Biochemist: Which surface of the target, a helix-turn-helix transcriptional regulator from Providencia, does the binder cover? The binder is a 66-residue miniprotein.

The target sequence is MEKVKYCSKCDKIKEVGLFHKNKSNHDGLADHCKECVKKAFQDRQRRRREEKNKPYPIEGYANLKDTADFLGLSDATVRRMRKRDELPKAVIFFGGKVMFDAKEIREWEKSKTIK

The starting binder is SPSRKKKRILNIMIRIAEKVLRKAKDIPKETKERILKILLKIAQKYGFWDNERLYKLMQKIYALVQ

In silico complex, binder last:
Amino acid sequence: MEKVKYCSKCDKIKEVGLFHKNKSNHDGLADHCKECVKKAFQDRQRRRREEKNKPYPIEGYANLKDTADFLGLSDATVRRMRKRDELPKAVIFFGGKVMFDAKEIREWEKSKTIK
Amino acid sequence: SPSRKKKRILNIMIRIAEKVLRKAKDIPKETKERILKILLKIAQKYGFWDNERLYKLMQKIYALVQ
């Protein structure tokens, strides 16, 4: 009989061949089975593709990361420009999240390109 | 000491596994499987994976719940 391991993610007992190796664990095996690891990876990749394809808003608020991506700048560059008052004024949402008015960012970008 | 605690836990697990096998006809299949999941979870937590006696007992229970 082959050894088995419990996977708490899918709540199933599976043969050890269905777990990746992991030297950091006592038994040398991953905590979750290959199927659960694959599903989690696929879910993360799908979410990343959906986020990348999400257009910058025409109106309303957007976070700093989405605003930086829209402008073609790094997060650090946008933080520096905000500190220097070189961008439209950001708003602080609940939890301290820095948000930008997307309409104002779009208008600011247009003015920079014409100069 | 941490070593005495681990040894006590291991002995309890062996006795539970032996009881499940002794009373296998009286214990529903779903209950045997639930007990085996708990034993496997504890063995994973404390690193009892290389204990031959516990491993053989758990394999026998696994054969009963397939």

Structural biologist: It covers strands and loops near the beginning of the target chain. There, V4, Y6 and I13 form a hydrophobic patch among charged residues such as K3, K5, D11 and D27. The binder presents its second and third helices and the loop between them. Every structure and outcome here is a computational prediction, not an assay result.

Biochemist: Start in the binder's third helix. I claim that Y to L at position 55, with Y to D at position 62, makes a better binder. Agree or disagree?

Structural biologist: Disagree; it is predicted to bind worse, with no reliable placement on the target. Binder Y55 hydrogen-bonds to the target's K3 backbone, which leucine's side chain cannot do. Y62 covers target V4 and I13, probably poor neighbors for aspartate. The starting sequence remains our working design.

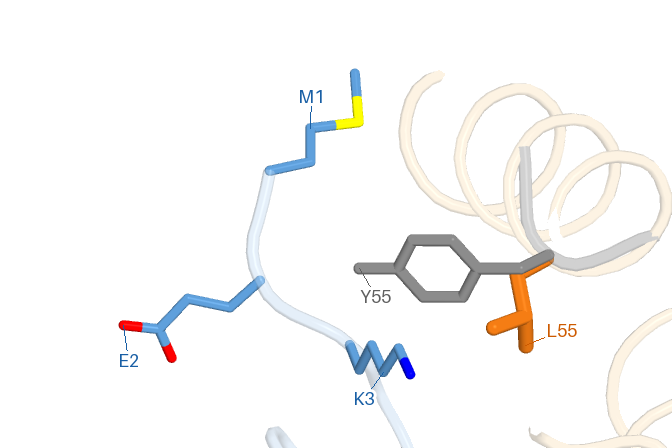
Y to L at position 55, overlaid on the earlier pose near target M1, E2 and K3, with the old side chain gray, the new one orange and target residues blue. These views use one predicted model apiece and draw its polar contacts as dashes; the text goes by what most predictions agree on, which may be fewer bonds.

Biochemist: What do L to W at position 40 and Q to E at position 44, in the second helix, do to the strength of the complex?

Structural biologist: They weaken the predicted complex and leave its arrangement uncertain. Binder L40 nestles against target V4, Y6 and I13, where tryptophan may be too bulky. Q44 hydrogen-bonds to the target's Y6 backbone, and glutamate lacks its donor group.

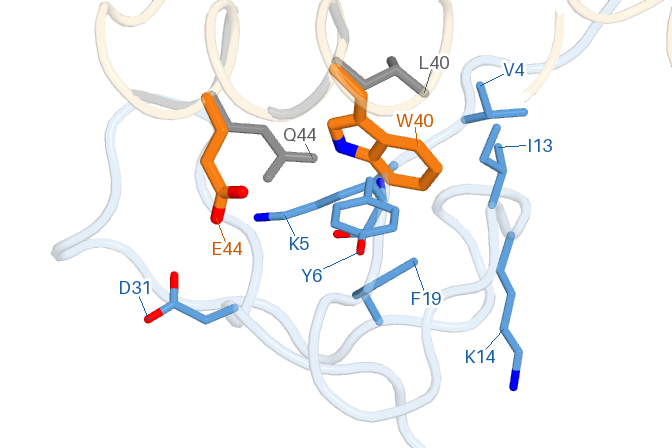
L to W at position 40 and Q to E at position 44, overlaid near target V4, K5, Y6 and I13.

Biochemist: Will L to K at position 40 and Y to D at position 55 let the binder engage more strongly?

Structural biologist: No, less strongly in the prediction, which finds no convincing fit. Lysine would bring a charge into the hydrophobic patch, and aspartate offers target K3 much less packing surface than tyrosine.

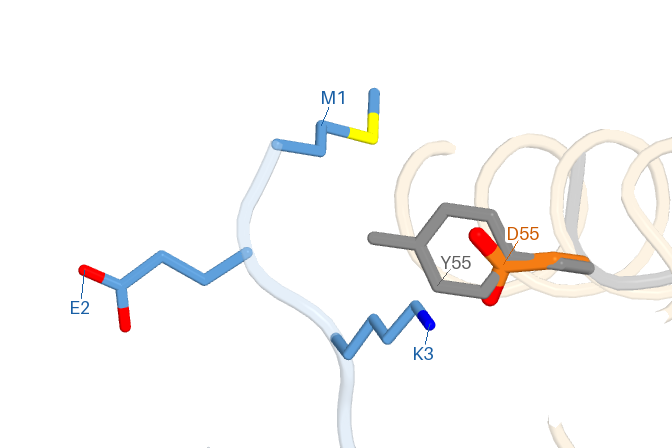
Y to D at position 55, overlaid near target M1, E2 and K3.

Biochemist: Suppose I say L to M at position 40 and Q to L at position 44 improve binding.

Structural biologist: I disagree; computed binding is worse, and the placement is unsure. Methionine stays hydrophobic but lacks leucine's branched shape, while leucine at 44 cannot make glutamine's hydrogen bond. Either could matter.

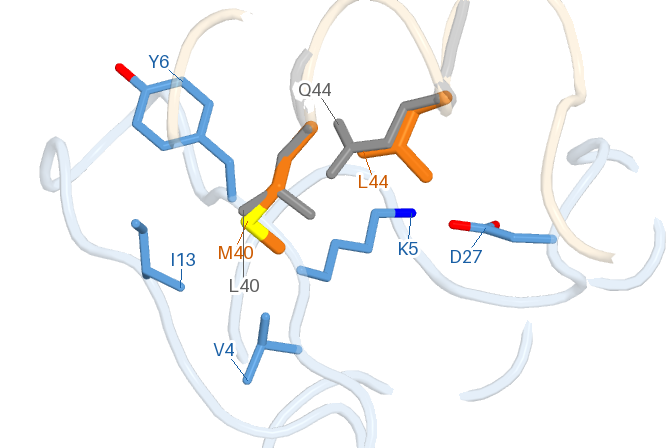
L to M at position 40 and Q to L at position 44, overlaid near target V4, K5, Y6 and I13.

Biochemist: What is the effect of E to L at position 33, in the second helix, with W to F at position 49, in the loop?

Structural biologist: A weaker predicted complex, without a settled geometry. Binder E33 only grazes target I13, and W49 rests on target D27. Those modest contacts don't explain the loss.

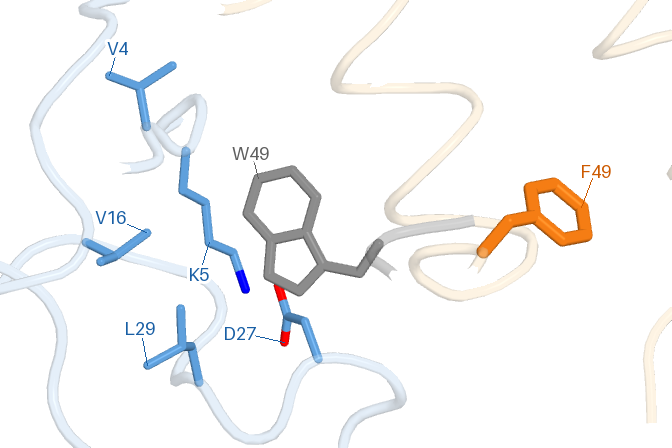
W to F at position 49, overlaid near target K5, V16, D27 and L29.

Biochemist: Will L to E at position 36 and Y to F at position 62 tighten the grip?

Structural biologist: No, it is expected to loosen, and no clear binding mode emerges. Binder L36 lies against target I13, where a carboxylate would probably be unwelcome. Phenylalanine keeps the ring at 62, but the pairing hides whether that suffices.

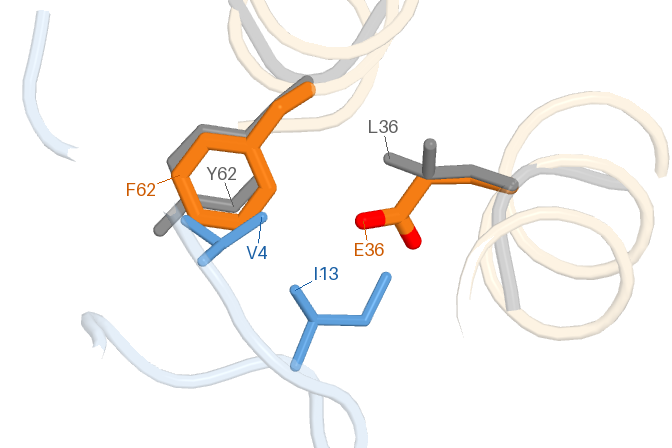
L to E at position 36 and Y to F at position 62, overlaid near target V4 and I13.

Biochemist: My claim is that E to R at position 33 and Y to L at position 55 give a better binder.

Structural biologist: The prediction disagrees: it binds worse, with no dependable placement. Arginine reverses a charge at the rim, and leucine again removes the polar group facing target K3. Both variants with L55 lose, though neither tests it alone.

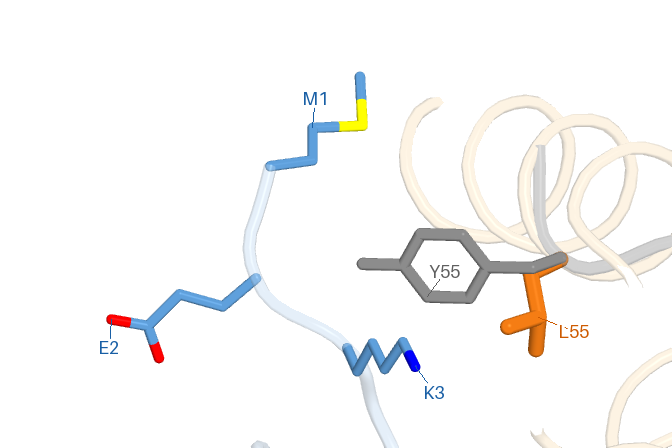
Y to L at position 55, overlaid near target M1, E2 and K3.

Biochemist: How do E to F at position 33 and L to W at position 36 affect the complex?

Structural biologist: They weaken it in the model, which cannot position the binder with confidence. Two large rings a helical turn apart may crowd target I13, against which binder L36 already fits.

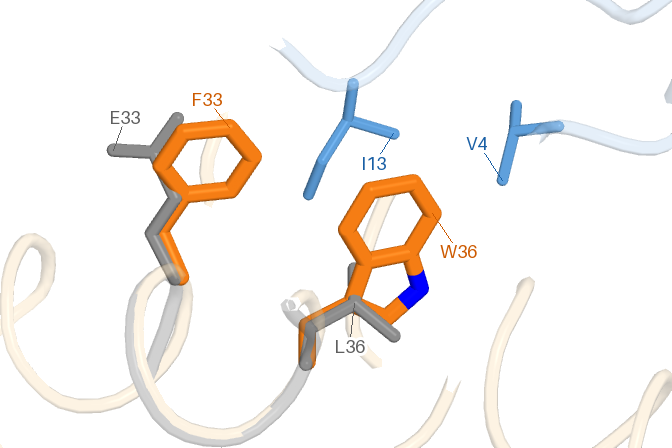
E to F at position 33 and L to W at position 36, overlaid near target V4 and I13.

Biochemist: Will L to M at position 40 and Y to Q at position 55 strengthen engagement?

Structural biologist: No, predicted engagement is weaker and the fit doubtful. Glutamine gives up the ring against target K3. Every replacement of binder L40 so far is in a losing variant, suggesting that leucine's shape suits the patch.

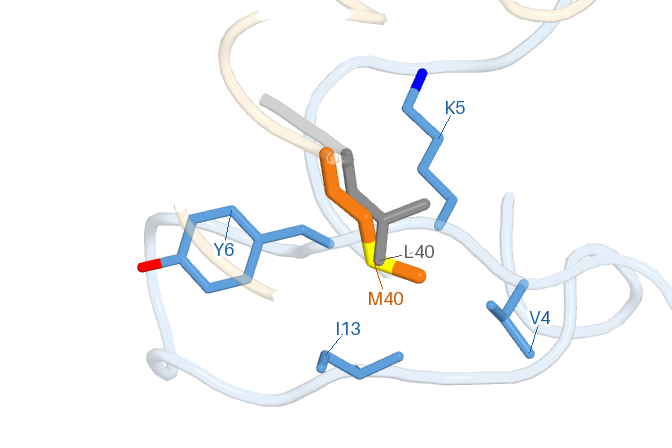
L to M at position 40, near target V4, K5, Y6 and I13.

Biochemist: I propose that Q to L at position 44 and Y to R at position 62 bind better. Agreed?

Structural biologist: No, the variant is modelled as worse, with no trustworthy arrangement. It sacrifices the hydrogen bond to the target's Y6 backbone and substitutes a flexible, charged side chain for the ring over target V4 and I13.

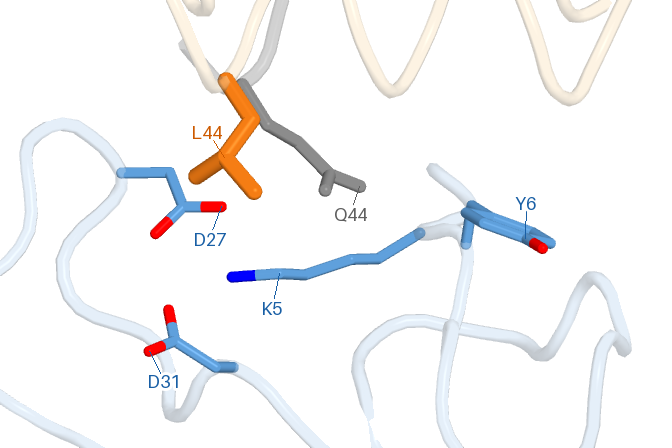
Q to L at position 44, overlaid near target K5, Y6, D27 and D31.

Biochemist: What do G to R at position 47, in the loop, and Y to Q at position 55 do to binding?

Structural biologist: They greatly strengthen it in the prediction, and this becomes the working design. Binder G47 only brushes target H26, whereas R47 packs against it and hydrogen-bonds to it through the binder's backbone. Q55 still touches target K3, though tyrosine's hydrogen bond is gone. Binder W49 also gains contacts with target K3, V16 and L29. Since Q55 appears in a losing variant too, I suspect the better-seated loop, but neither change is isolated.

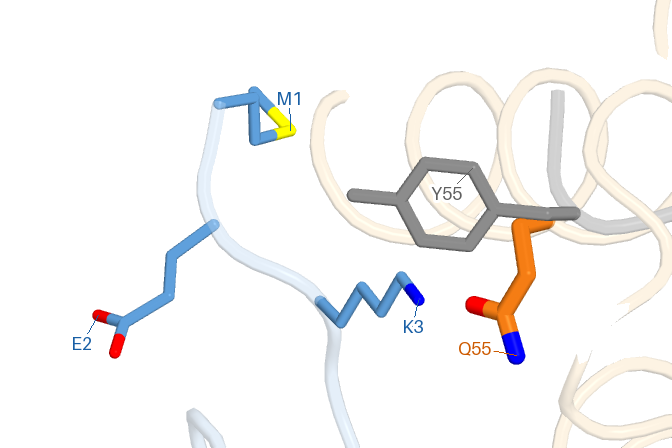
Y to Q at position 55, near target M1, E2 and K3.

Biochemist: From there, will L to H at position 36 and Q to N at position 44 give a firmer hold?

Structural biologist: No, a far weaker one is predicted, with no reliable placement. Binder Q44 now only skims target K5 and D27, so shortening it seems the smaller disturbance. A polar histidine against target I13 is the likelier problem.

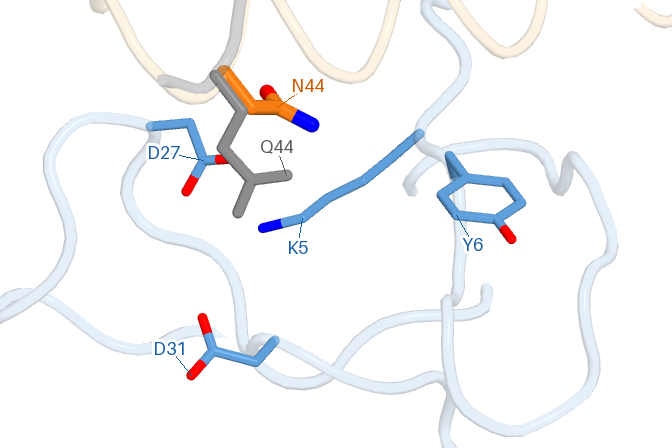
Q to N at position 44, overlaid near target K5, Y6, D27 and D31.

Biochemist: I claim Y to D at position 62 and A to S at position 63 improve the binder.

Structural biologist: I disagree; computed binding is much worse and the geometry unresolved. Binder Y62 now meets target V4, I13 and E15, so aspartate would lose hydrophobic cover and might be repelled by E15. Serine adds polarity where binder A63 touches target M1.

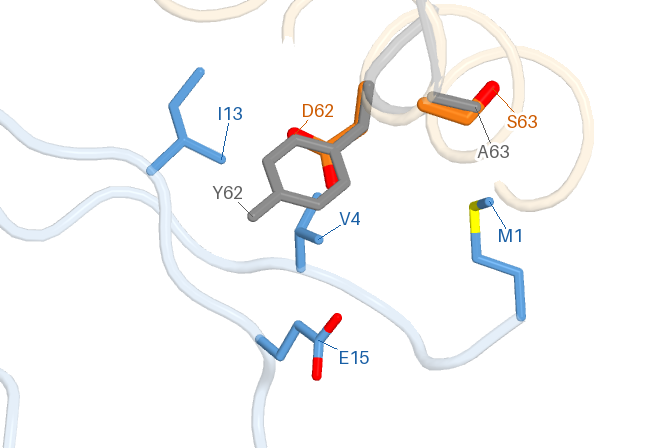
Y to D at position 62 and A to S at position 63, overlaid near target M1, V4, I13 and E15.

Biochemist: What happens to the complex with R to G at position 47 and W to Y at position 49?

Structural biologist: Its predicted strength drops. Glycine makes no lasting contact, giving up arginine's hold on target H26. Tyrosine keeps target D27 but loses K3, V16 and L29. That fits the idea that loop contact matters.

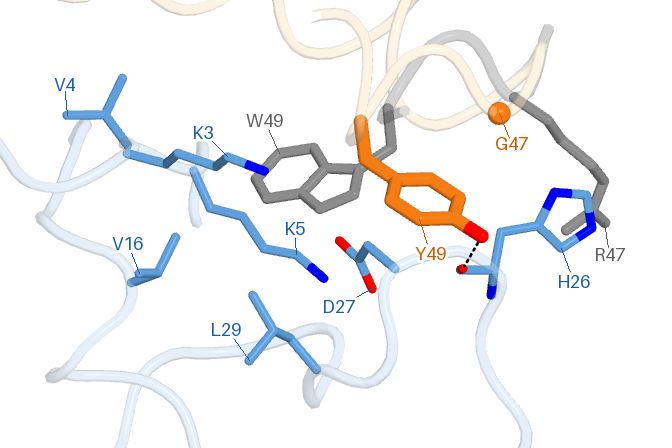
R to G at position 47 and W to Y at position 49, near target K3, V16, H26, D27 and L29.

Biochemist: Will E to I at position 33 and M to F at position 58, in the third helix, make it engage more strongly?

Structural biologist: Yes, more strongly by prediction, and both changes enter the working design. I33 only grazes target I13, as glutamate does. F58 just reaches target V4, whereas methionine has no steady contact, and binder W49 picks up target K5. Extra hydrophobic surface around the patch may help, but such light contacts explain little.

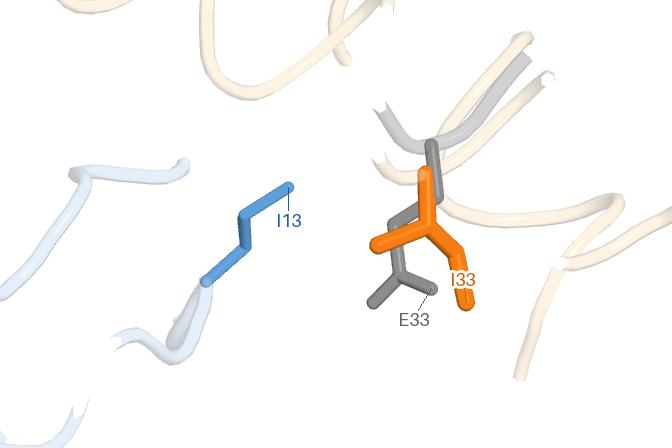
E to I at position 33, near target I13.

Biochemist: Claim: Q to H at position 44 and W to A at position 49 make a better binder. Agree or disagree?

Structural biologist: Agree, it is predicted to bind better, and becomes the working design. Tryptophan's broad contacts, including target V16 and L29, disappear. Instead, H44 and A49 both pack against target H26, and A49's backbone hydrogen-bonds to it. Binder D50 gains a backbone hydrogen bond to target K3 and contact with D27, while binder L40 reaches target K5. The small alanine may let the loop reseat, though histidine could share the credit.

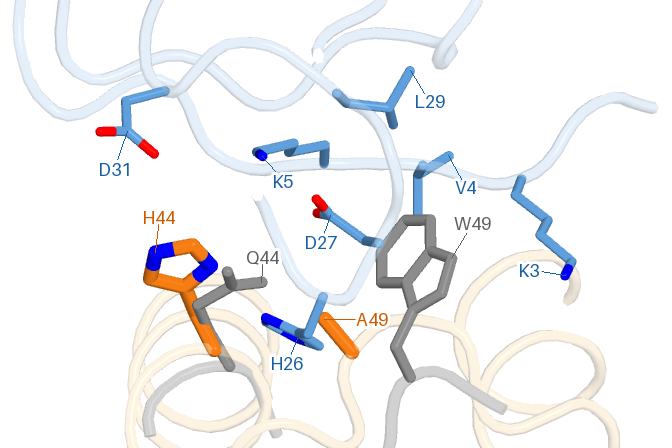
Q to H at position 44 and W to A at position 49, near target K3, K5, H26 and D27.

Biochemist: What do K to M at position 37, in the second helix, and R to S at position 47 do to its strength?

Structural biologist: They sharply reduce it in the model. Methionine preserves packing on target Y6 and I13 but loses lysine's salt bridge to target D11 and hydrogen bond to that residue's backbone. Serine still touches target H26, yet binder A49's hydrogen bond there vanishes. Packing alone apparently cannot replace these polar links.

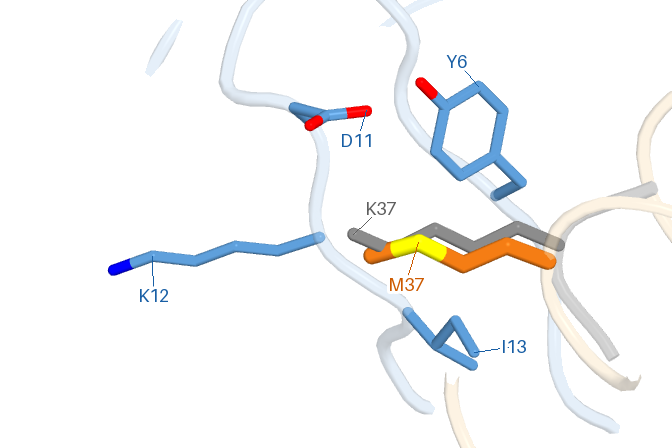
K to M at position 37, near target Y6, D11, K12 and I13.

Biochemist: Will A to L at position 43, in the second helix, and R to I at position 47 make it bind more tightly?

Structural biologist: No, far less tightly in the prediction, and without a clear binding mode. Binder A43 lightly touches target H26, and R47 lies against it. A larger leucine could crowd that spot, and beta-branched isoleucine might strain the loop.

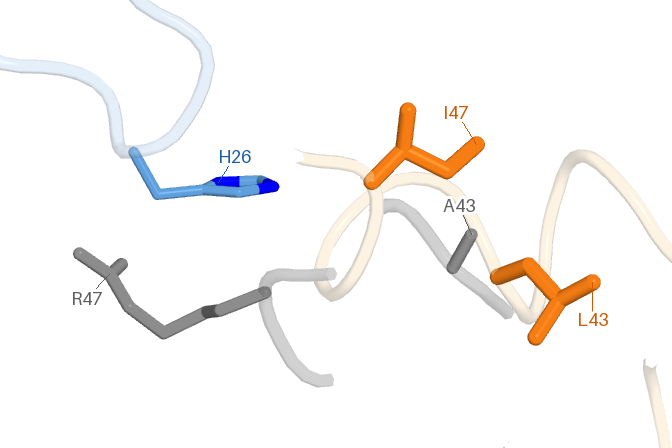
A to L at position 43 and R to I at position 47, overlaid near target H26.

Biochemist: I say L to F at position 36 and K to Y at position 41, both in the second helix, improve binding.

Structural biologist: I disagree; expected binding is much worse, with no convincing fit. Binder L36 packs against target I13, and K41 against target Y6. Rigid rings may fit less well than these aliphatic chains.

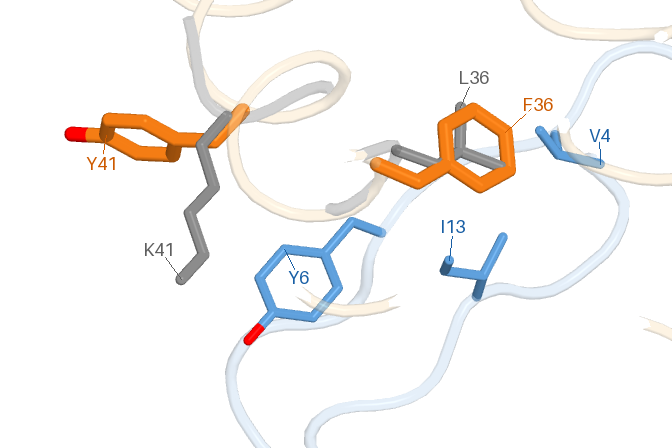
L to F at position 36 and K to Y at position 41, near target V4, Y6 and I13.

Biochemist: Which design comes out best overall?

Structural biologist: The one carrying I33, H44, R47, A49, Q55 and F58. It is predicted to bind far better than the start, with a confidently modelled interface.

Its sequence is SPSRKKKRILNIMIRIAEKVLRKAKDIPKETKIRILKILLKIAHKYRFADNERLQKLFQKIYALVQ

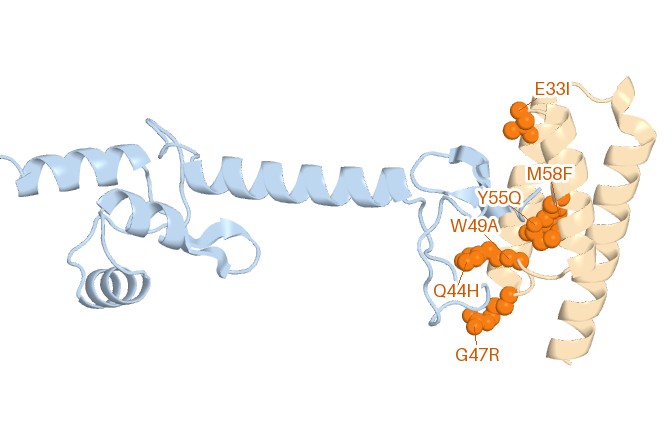
The whole final complex, with the target pale blue, the binder pale orange and side chains that differ from the start as orange spheres.

Biochemist: So what does this target want from a binder?

Structural biologist: The predictions favor covering target V4, Y6 and I13 with leucines at binder positions 36 and 40 and tyrosine at 62. Lysine at 37 suits target D11, and binder K41 lies along target Y6. Around target H26, they favor H44, R47 and a small A49, with the loop backbone supplying hydrogen bonds to target H26 and K3. Binder Q55, Q59 and A63 cover the target's first few residues, with Q55 hydrogen-bonding to the target's V4 backbone. Hydrophobic I33 and F58 are favored together at the rim.

Because the changes come in pairs, each single preference is an inference. Still, the predictions argue against charge or extra bulk at binder positions 36 and 40, a charged residue at 62, losing the salt bridge from 37, and crowding or loosening the contacts around target H26.